# Mutations in a minibinder against a Streptomyces monooxygenase

The target was an antibiotic biosynthesis monooxygenase from Streptomyces.

Target sequence: MSLQIVRFSAAVDSAAELRDCLTSVFTALEAASTTGLAYTAYASESGTDFILALELTAPTTNPLLALPEAQRRRDAISRAAGGLIAPTPEPFTIVGSYTS

Starting binder sequence: SGGMSFEELMEEAKEAQARIQALYDSGKVPLRAVFDLFAELKEIKEELLNALEAEDPAEKREARRRIVAKIRELKKKIDELE

Predicted complex (target, then binder):
Amino acid sequence: MSLQIVRFSAAVDSAAELRDCLTSVFTALEAASTTGLAYTAYASESGTDFILALELTAPTTNPLLALPEAQRRRDAISRAAGGLIAPTPEPFTIVGSYTS
Amino acid sequence: SGGMSFEELMEEAKEAQARIQALYDSGKVPLRAVFDLFAELKEIKEELLNALEAEDPAEKREARRRIVAKIRELKKKIDELE
């Protein structure tokens, strides 16, 4: 049970490609019926700020790594962020949640 | 001078990131250990960016020395996990 967050701002020219790559990841996850994770991608209303939240049930296994789409997504993030140093995952602890 | 330039330090940080990413991808290292390495790398990235924006040459030289030391320590920790 771990939560990791990747946050970054995308260059306007690259944001559309990145959203396409992310869509491909979710399509592949559904097609493979992948388990052991909860994965959510958020974009700001401007379309340029992204938050990627990955919750894993196992402390060492990331089921996304089995998907070639996940590597393409990582490459697209690196291009879109545009910085000399690519965004990296940060661990988070869940303080609380509420669903109705 | 004969020390590492900020450009060279940025390349060292990129290399370290690639090595930490490989540890993550291997699935052979606990995620906590990988996240600790990424946290150290993030601190180094922030210091590099701040130093590049600093106007005072003495401040830049001091930051460069701190960054060199931190990169060396990070590389030692990466070596221990590879």
């Amino acid at each position: 049970m771990s939560l990791q967050i990747v946050r970054f701002s995308a260059a306007v020219d690259s944001a559309a490609e990145l959203r396409d790559c992310l869509t491909s990841v979710f399509t592949a996850l559904e097609a493979a019926s992948t388990t052991g994770l909860a994965y959510t991608a958020y974009a700001s209303e401007s379309g340029t700020d992204f938050i990627l939240a990955l919750e894993l049930t196992a402390p060492t296994t990331n089921p996304l790594l089995a998907l070639p789409e996940a590597q393409r997504r990582r490459d697209a993030i690196s291009r879109a962020a545009g910085g000399l140093i690519a965004p990296t995952p940060e661990p988070f602890t869940i303080v609380g949640s509420y669903t109705s | 001078s004969g020390g590492m330039s900020f450009e060279e330090l940025m390349e060292e940080a990129k290399e370290a990131q690639a090595r930490i990413q490989a540890l993550y991808d291997s699935g052979k290292v606990p995620l906590r250990a990988v996240f600790d390495l990424f946290a150290e790398l993030k601190e180094i990235k922030e210091e590099l960016l701040n130093a590049l924006e600093a106007e005072d040459p003495a401040e830049k030289r001091e930051a460069r020395r701190r960054i060199v030391a931190k990169i060396r320590e990070l590389k030692k920790k990466i070596d221990e996990l590879e």

All structures, and the effect of every mutation, were computed predictions rather than measurements.

1. With M10F installed, the binder was predicted to be about as good as the starting design. Binder M10, on helix 1, lay against target loop residue L84, and phenylalanine did the same. Both side chains are hydrophobic and suit a leucine neighbor, and the ring found no additional partner. The starting design remained the baseline, the design on which the next trial was built.

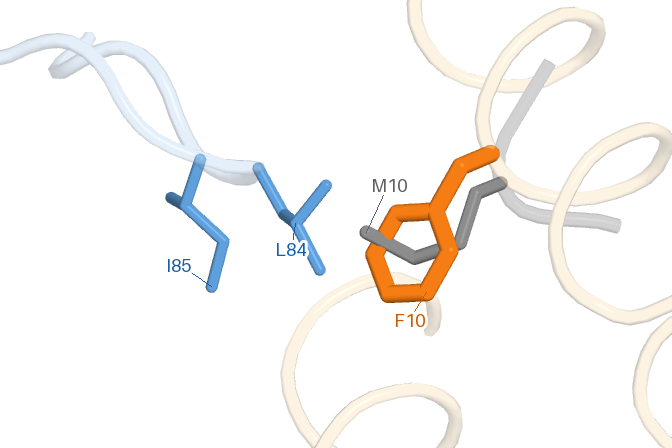
M10F beside target L84 and I85, with the old side chain in gray, the new one in orange and target residues in blue. In every panel, a dashed line is a polar contact in that particular model; the text follows the consensus of the predictions, so the two can differ.

2. The predicted verdict on M10V/K14R/G27P was improved binding. The smaller V10 still rested on target L84. Binder K14 had also leaned on L84, whereas R14 only grazed target G83 and L84, and loop position 27 skimmed target T60 as either glycine or proline. Binder Y24 stopped packing against target N62. These contacts did not explain the gain. Proline may have stiffened the loop, but no mutation was tested alone. All three entered the baseline.

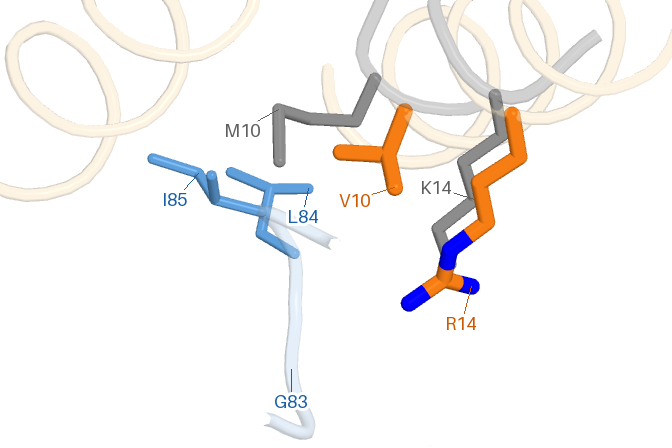
K14R and M10V with target G83, L84 and I85.

3. The R14V/Q17M/D25R variant showed greatly reduced predicted binding, and could not be placed reliably on the target. In the baseline, binder Q17 lay against target A86 and T88, and binder D25 formed a salt bridge with target R74. Arginine at 25 would put two positive charges together, a plausible cause of the loss, although the other two mutations may have contributed. The baseline was kept.

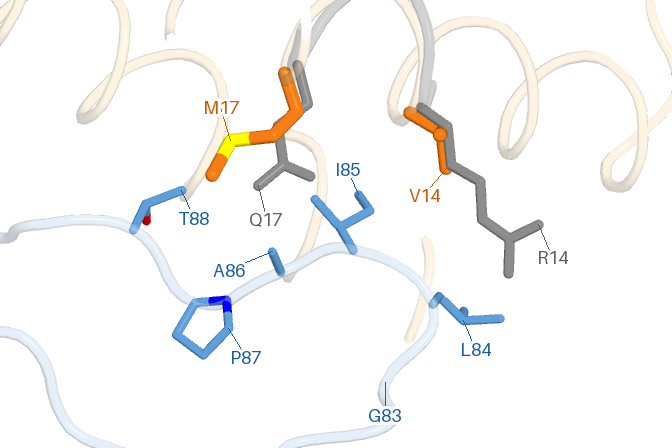
Q17M and R14V along the target loop from G83 to T88.

4. What Q17I/Y24D/K45H did was sharply reduce modelled binding, leaving the binder's position uncertain. Binder Y24 had hydrogen-bonded to target Q4 and N62 while its ring touched Q4 and P89. On helix 2, binder K45 had lain along target I85 and bonded to the backbone of A86. Aspartate and histidine are both shorter than the residues they replaced and probably could not reach the same partners. None of the three mutations was retained.

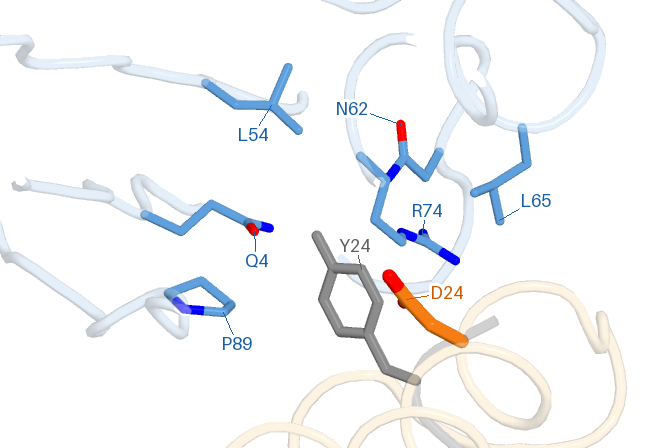
Y24D among target residues including Q4, N62 and P89.

5. Modelling Q17H suggested better binding to the target. Glutamine had contacted target A86 and T88, while histidine settled against I85 in the same loop. A compact ring with polar atoms may suit a stretch where hydrophobic side chains sit beside backbone groups. Because this was a single mutation, the gain could be assigned to it, and H17 joined the baseline.

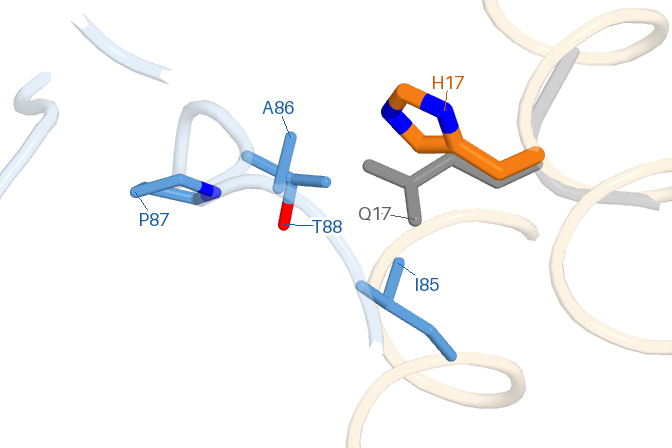
Q17H beside target I85, A86, P87 and T88.

6. With H17F/Y24M/F35V in place, the design was predicted to be a far inferior binder, with no dependable bound arrangement. Methionine lacks the hydroxyl through which binder Y24 bonded to target Q4 and N62. Valine offers much less surface than binder F35, which had covered target Q4, P89 and P91. Weakening two neighboring aromatic contacts at once probably mattered, though the effect of H17F could not be separated. The baseline stood.

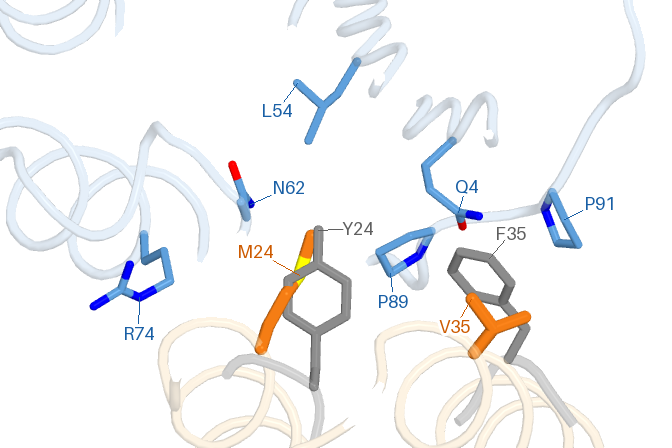
Y24M and F35V near target Q4, N62, P89 and P91.

7. The computed verdict on Q21S was reduced binding. Binder Q21, on helix 1, had lain against target R74, and serine hardly reached it. The length of glutamine therefore seemed useful: a polar side chain can contribute by covering part of an arginine, even without a hydrogen bond to it. Q21 was kept.

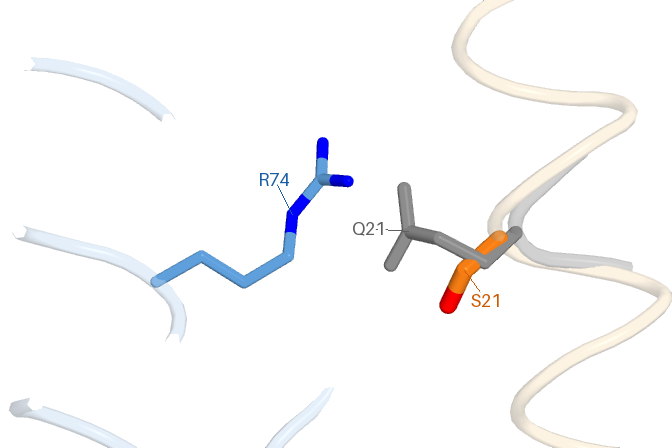
Q21S next to target R74.

8. The H17Y/F35Y/K42R variant showed essentially unchanged predicted binding. Y17 touched target A86 and T88 instead of I85. Y35 preserved the contacts of phenylalanine and added a hydrogen bond to target Q4. Binder K42 had formed a salt bridge with target E90, whereas R42 rested against E90 and hydrogen-bonded to target T88 and the backbone of P89. The extra bonds brought no net benefit, perhaps because polar groups must give up water to form them. The baseline did not change.

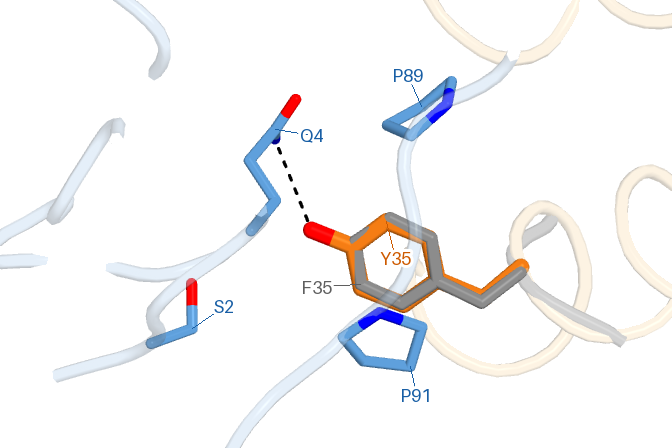
F35Y with target S2, Q4, P89 and P91.

9. The effect of L31I/F35T/F38R was a large drop in expected binding, and no trustworthy complex emerged. All three positions lie on helix 2. Binder L31 had touched target P59, F35 had covered target Q4, P89 and P91, and F38 had sat on target T88 and P89. Aromatic rings generally fit well against prolines, so a small polar threonine and a charged arginine were probably poor substitutes on this surface. The mutations were discarded.

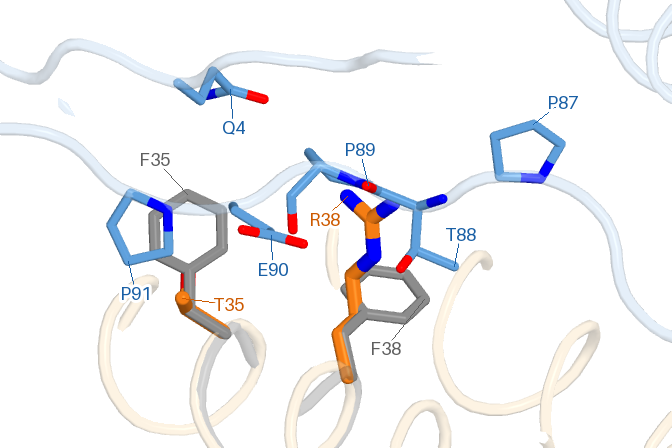
F38R and F35T overlaid on the baseline pose, with target Q4 and P87 through P91.

10. Modelling R14S/Y24N/F35L suggested far poorer binding, without a well-defined placement of the binder. In the baseline, binder R14 now donated a hydrogen bond to the backbone of target L84, which serine was unlikely to reach. Asparagine can form hydrogen bonds but lacks the length and ring of Y24, and leucine removed the ring at 35. Any of these losses could have contributed, and the baseline was retained.

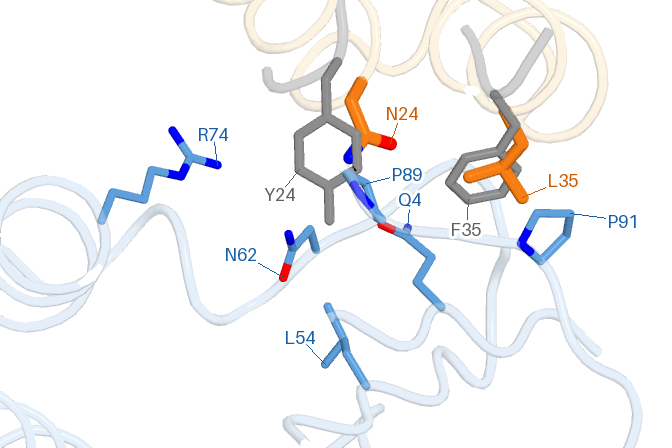
Y24N and F35L near target Q4, N62, P89 and P91.

11. With Y24W/D25W/F38L installed, the binder was predicted to be much weaker, and its position on the target was unresolved. Binder D25 had touched target L65 as well as pairing with R74, and tryptophan cannot supply that charge. Tryptophan at 24 remained aromatic but was bulkier and lacked the hydroxyl. Two large adjacent rings may have crowded the interface, while F38L removed a ring from target T88 and P89. Nothing was carried forward.

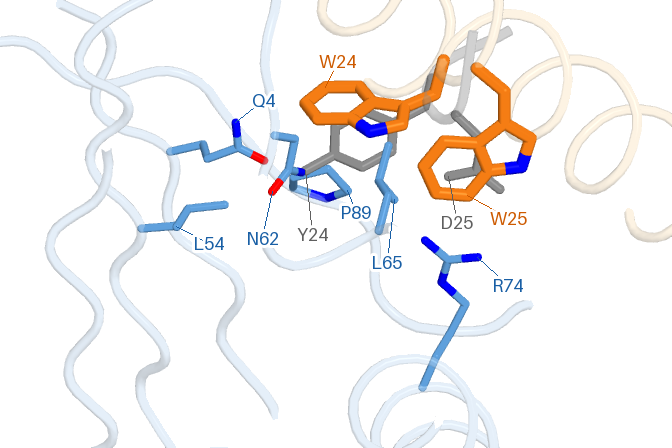
Y24W and D25W overlaid on the baseline pose, near target Q4, N62, L65 and R74.

12. The predicted verdict on Y24I/L41F/K45M was severely reduced binding, again with no reliable complex. Binder L41 and K45 had both contacted target I85, with the lysine also bonding to its backbone. Isoleucine and methionine could not reproduce the side-chain hydrogen bonds of Y24 and K45, and phenylalanine may have been too large at 41. Hydrophobic replacements apparently did not make up for the lost polar contacts. The baseline stayed as it was.

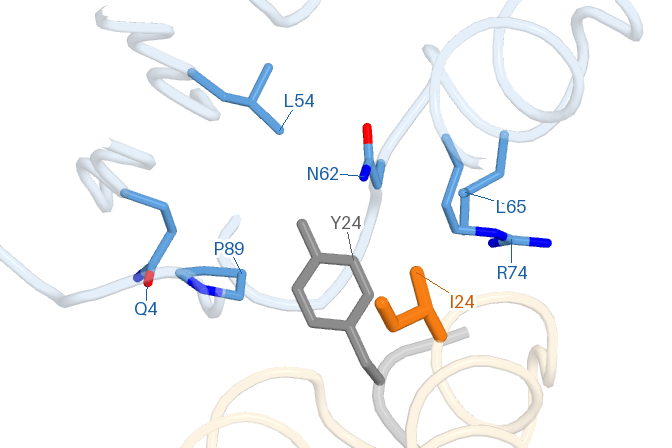
Y24I among target residues including Q4, N62 and P89.

13. The H17Y variant showed about the same computed binding as the baseline. As in trial 8, tyrosine lay against target A86 and T88, where histidine had touched I85. Position 17 thus tolerated either ring. Glutamine had touched the same residues as tyrosine yet fared worse than histidine, so ring shape may have mattered more than which loop residue was contacted. H17 was kept.

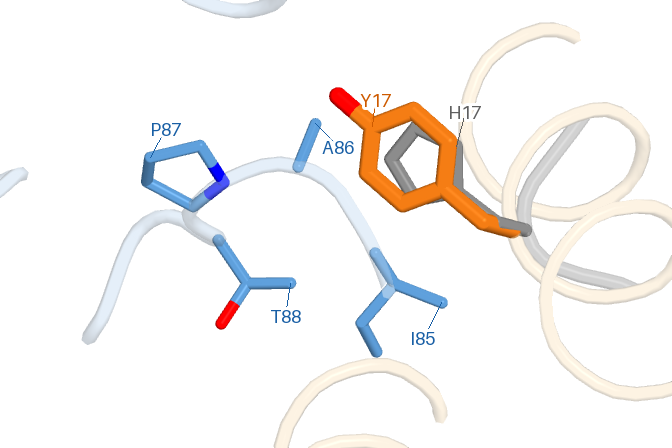
H17Y beside target I85, A86, P87 and T88.

14. What Q21V/F38L/K45M did was greatly weaken predicted binding. V21 still touched target R74, and L38 still touched target T88 and P89. M45 lay against target L84 and I85 but lost the lysine's hydrogen bond to the I85 backbone, and binder A13 also lost contact with I85. The missing bond and the smaller side chains at 21 and 38 may together have loosened the fit, even though most partners were unchanged. The variant was dropped.

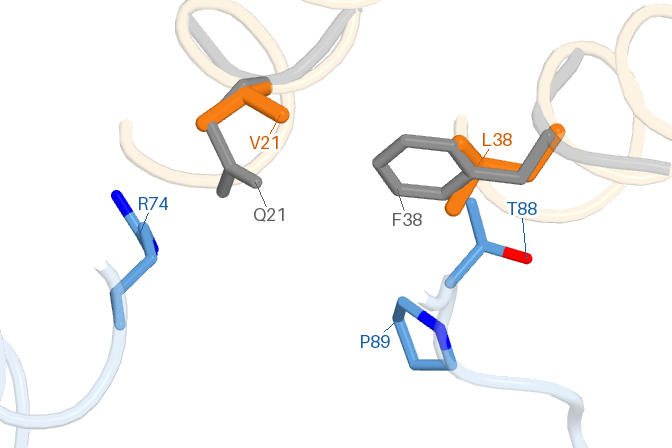
F38L and Q21V with target R74, T88 and P89.

15. Modelling F35L alone suggested poorer binding. Leucine reached the same target residues, Q4, P89 and P91, but probably matched them less closely than a flat ring. Elsewhere, binder A13 and L41 lost contact with target I85 while binder H17 gained target A86, hinting at a small shift of the binder. The loss was milder than in trial 10, implying that the other mutations there had added to the damage. F35 stayed.

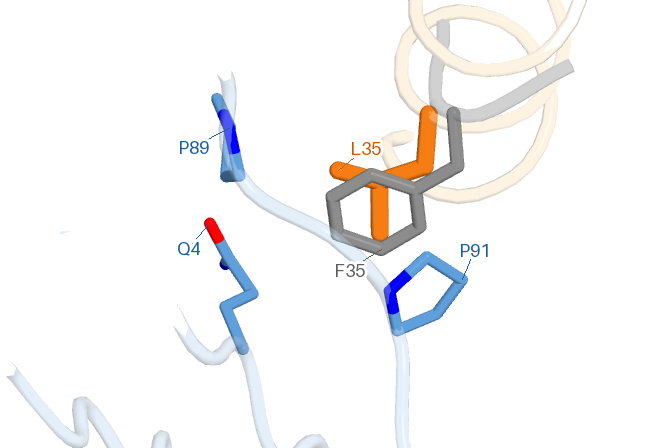
F35L against target Q4, P89 and P91.

16. With D25E introduced, the design was predicted to be a far poorer binder. Glutamate kept both the salt bridge to target R74 and the contact with target L65, and binder H17 even gained contacts with target A86 and T88. The contacts did not account for so large a loss. One possibility was that the extra methylene made the geometry of the charge pair less favorable. D25 was retained.

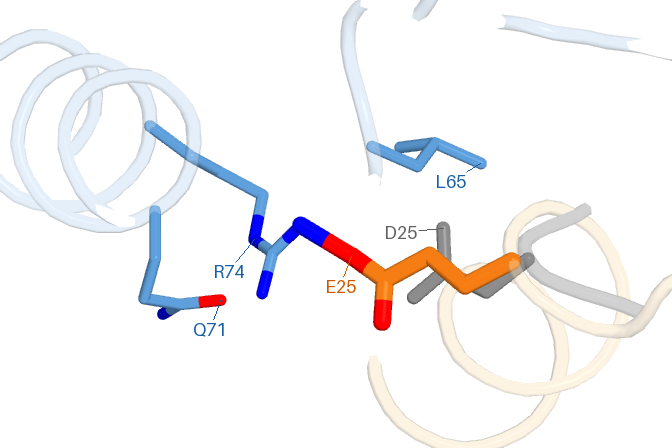
D25E with target L65, Q71 and R74.

17. The computed verdict on R32S/F38Y/K42R was improved binding. Position 32 had no consistent target contact before or after, and Y38 sat on target T88 and P89 as phenylalanine had. R42 exchanged the salt bridge with target E90 for packing against it, plus hydrogen bonds to T88 and the P89 backbone. Binder H17 added contacts with target A86 and T88, while binder L31 left target P59. The arginine's bonds may have helped, but they had also appeared in trial 8 without a net gain, so the credit belonged to the combination. All three mutations entered the baseline.

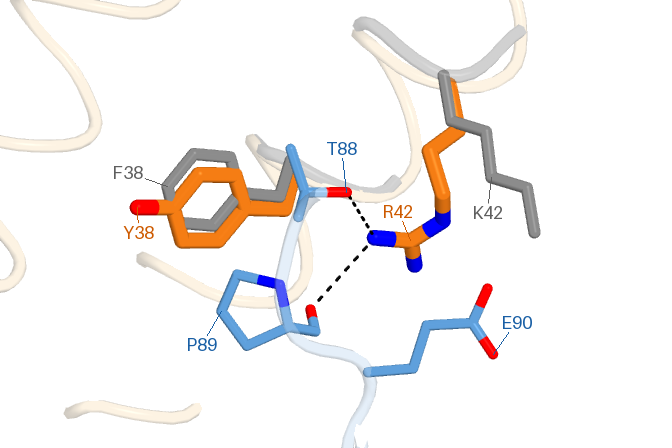
K42R and F38Y beside target T88, P89 and E90.

18. The Q21D/F35L/K75R variant showed much weaker predicted binding. D21 touched target R74 but formed no salt bridge, despite its charge. L35 kept the partners of phenylalanine, and position 75, on helix 3, made no lasting target contact. Binder H17 and L41 both lost target I85, while binder Y24 gained target L65. F35L had been harmful alone and probably explained part of the drop, with the shorter side chain at 21 possibly adding to it. The baseline was kept.

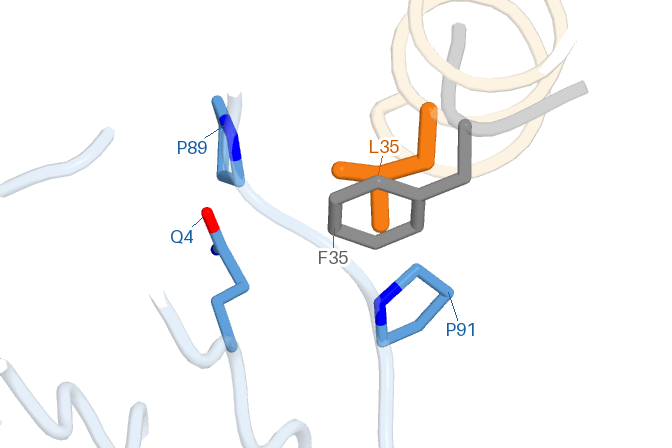
F35L with target Q4, P89 and P91.

The best design came from trial 17. It carried M10V/K14R/Q17H/G27P/R32S/F38Y/K42R and was predicted to bind far better than the starting design, through a confidently modelled interface.

Final binder sequence: SGGMSFEELVEEAREAHARIQALYDSPKVPLSAVFDLYAELREIKEELLNALEAEDPAEKREARRRIVAKIRELKKKIDELE

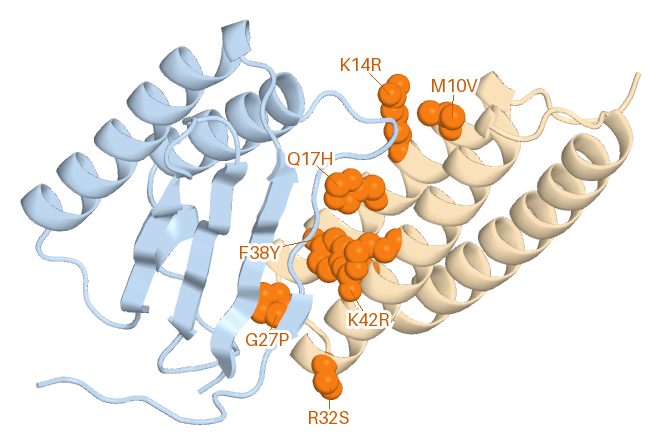
The whole final complex, with the target in pale blue, the binder in pale orange and side chains that differ from the start as orange spheres.

Overall, the predictions favored a binder whose first two helices followed the target from L84 to P91 and also reached Q4, N62 and R74. Aromatic side chains suited the area around target Q4 and the prolines: phenylalanine at binder position 35, where tyrosine was tolerated in combination, and tyrosine or phenylalanine at 38. Binder Y24 supplied both a ring and hydrogen bonds to target Q4 and N62. Every variant lacking it fared far worse, although each carried other mutations too. At target R74, the preferred partners were aspartate at binder position 25 and the long, neutral glutamine at 21.

Along the target loop, the predictions favored a histidine or tyrosine ring at binder position 17 and hydrophobic cover for target L84 and I85, provided by binder F6, A13, L41 and L49. In the best design, the long side chains of binder R14, R42 and K45 also donated hydrogen bonds to the target backbone, though none was tested alone.

The predictions argued against shortening binder Q21, replacing the ring at 35 with leucine, or lengthening D25 even to glutamate. They also disfavored combinations that removed the charge at 25, the ring at 38 or the lysine at 45. Keeping the same contact partners was often insufficient, and side-chain length and shape appeared to matter as much as chemical class.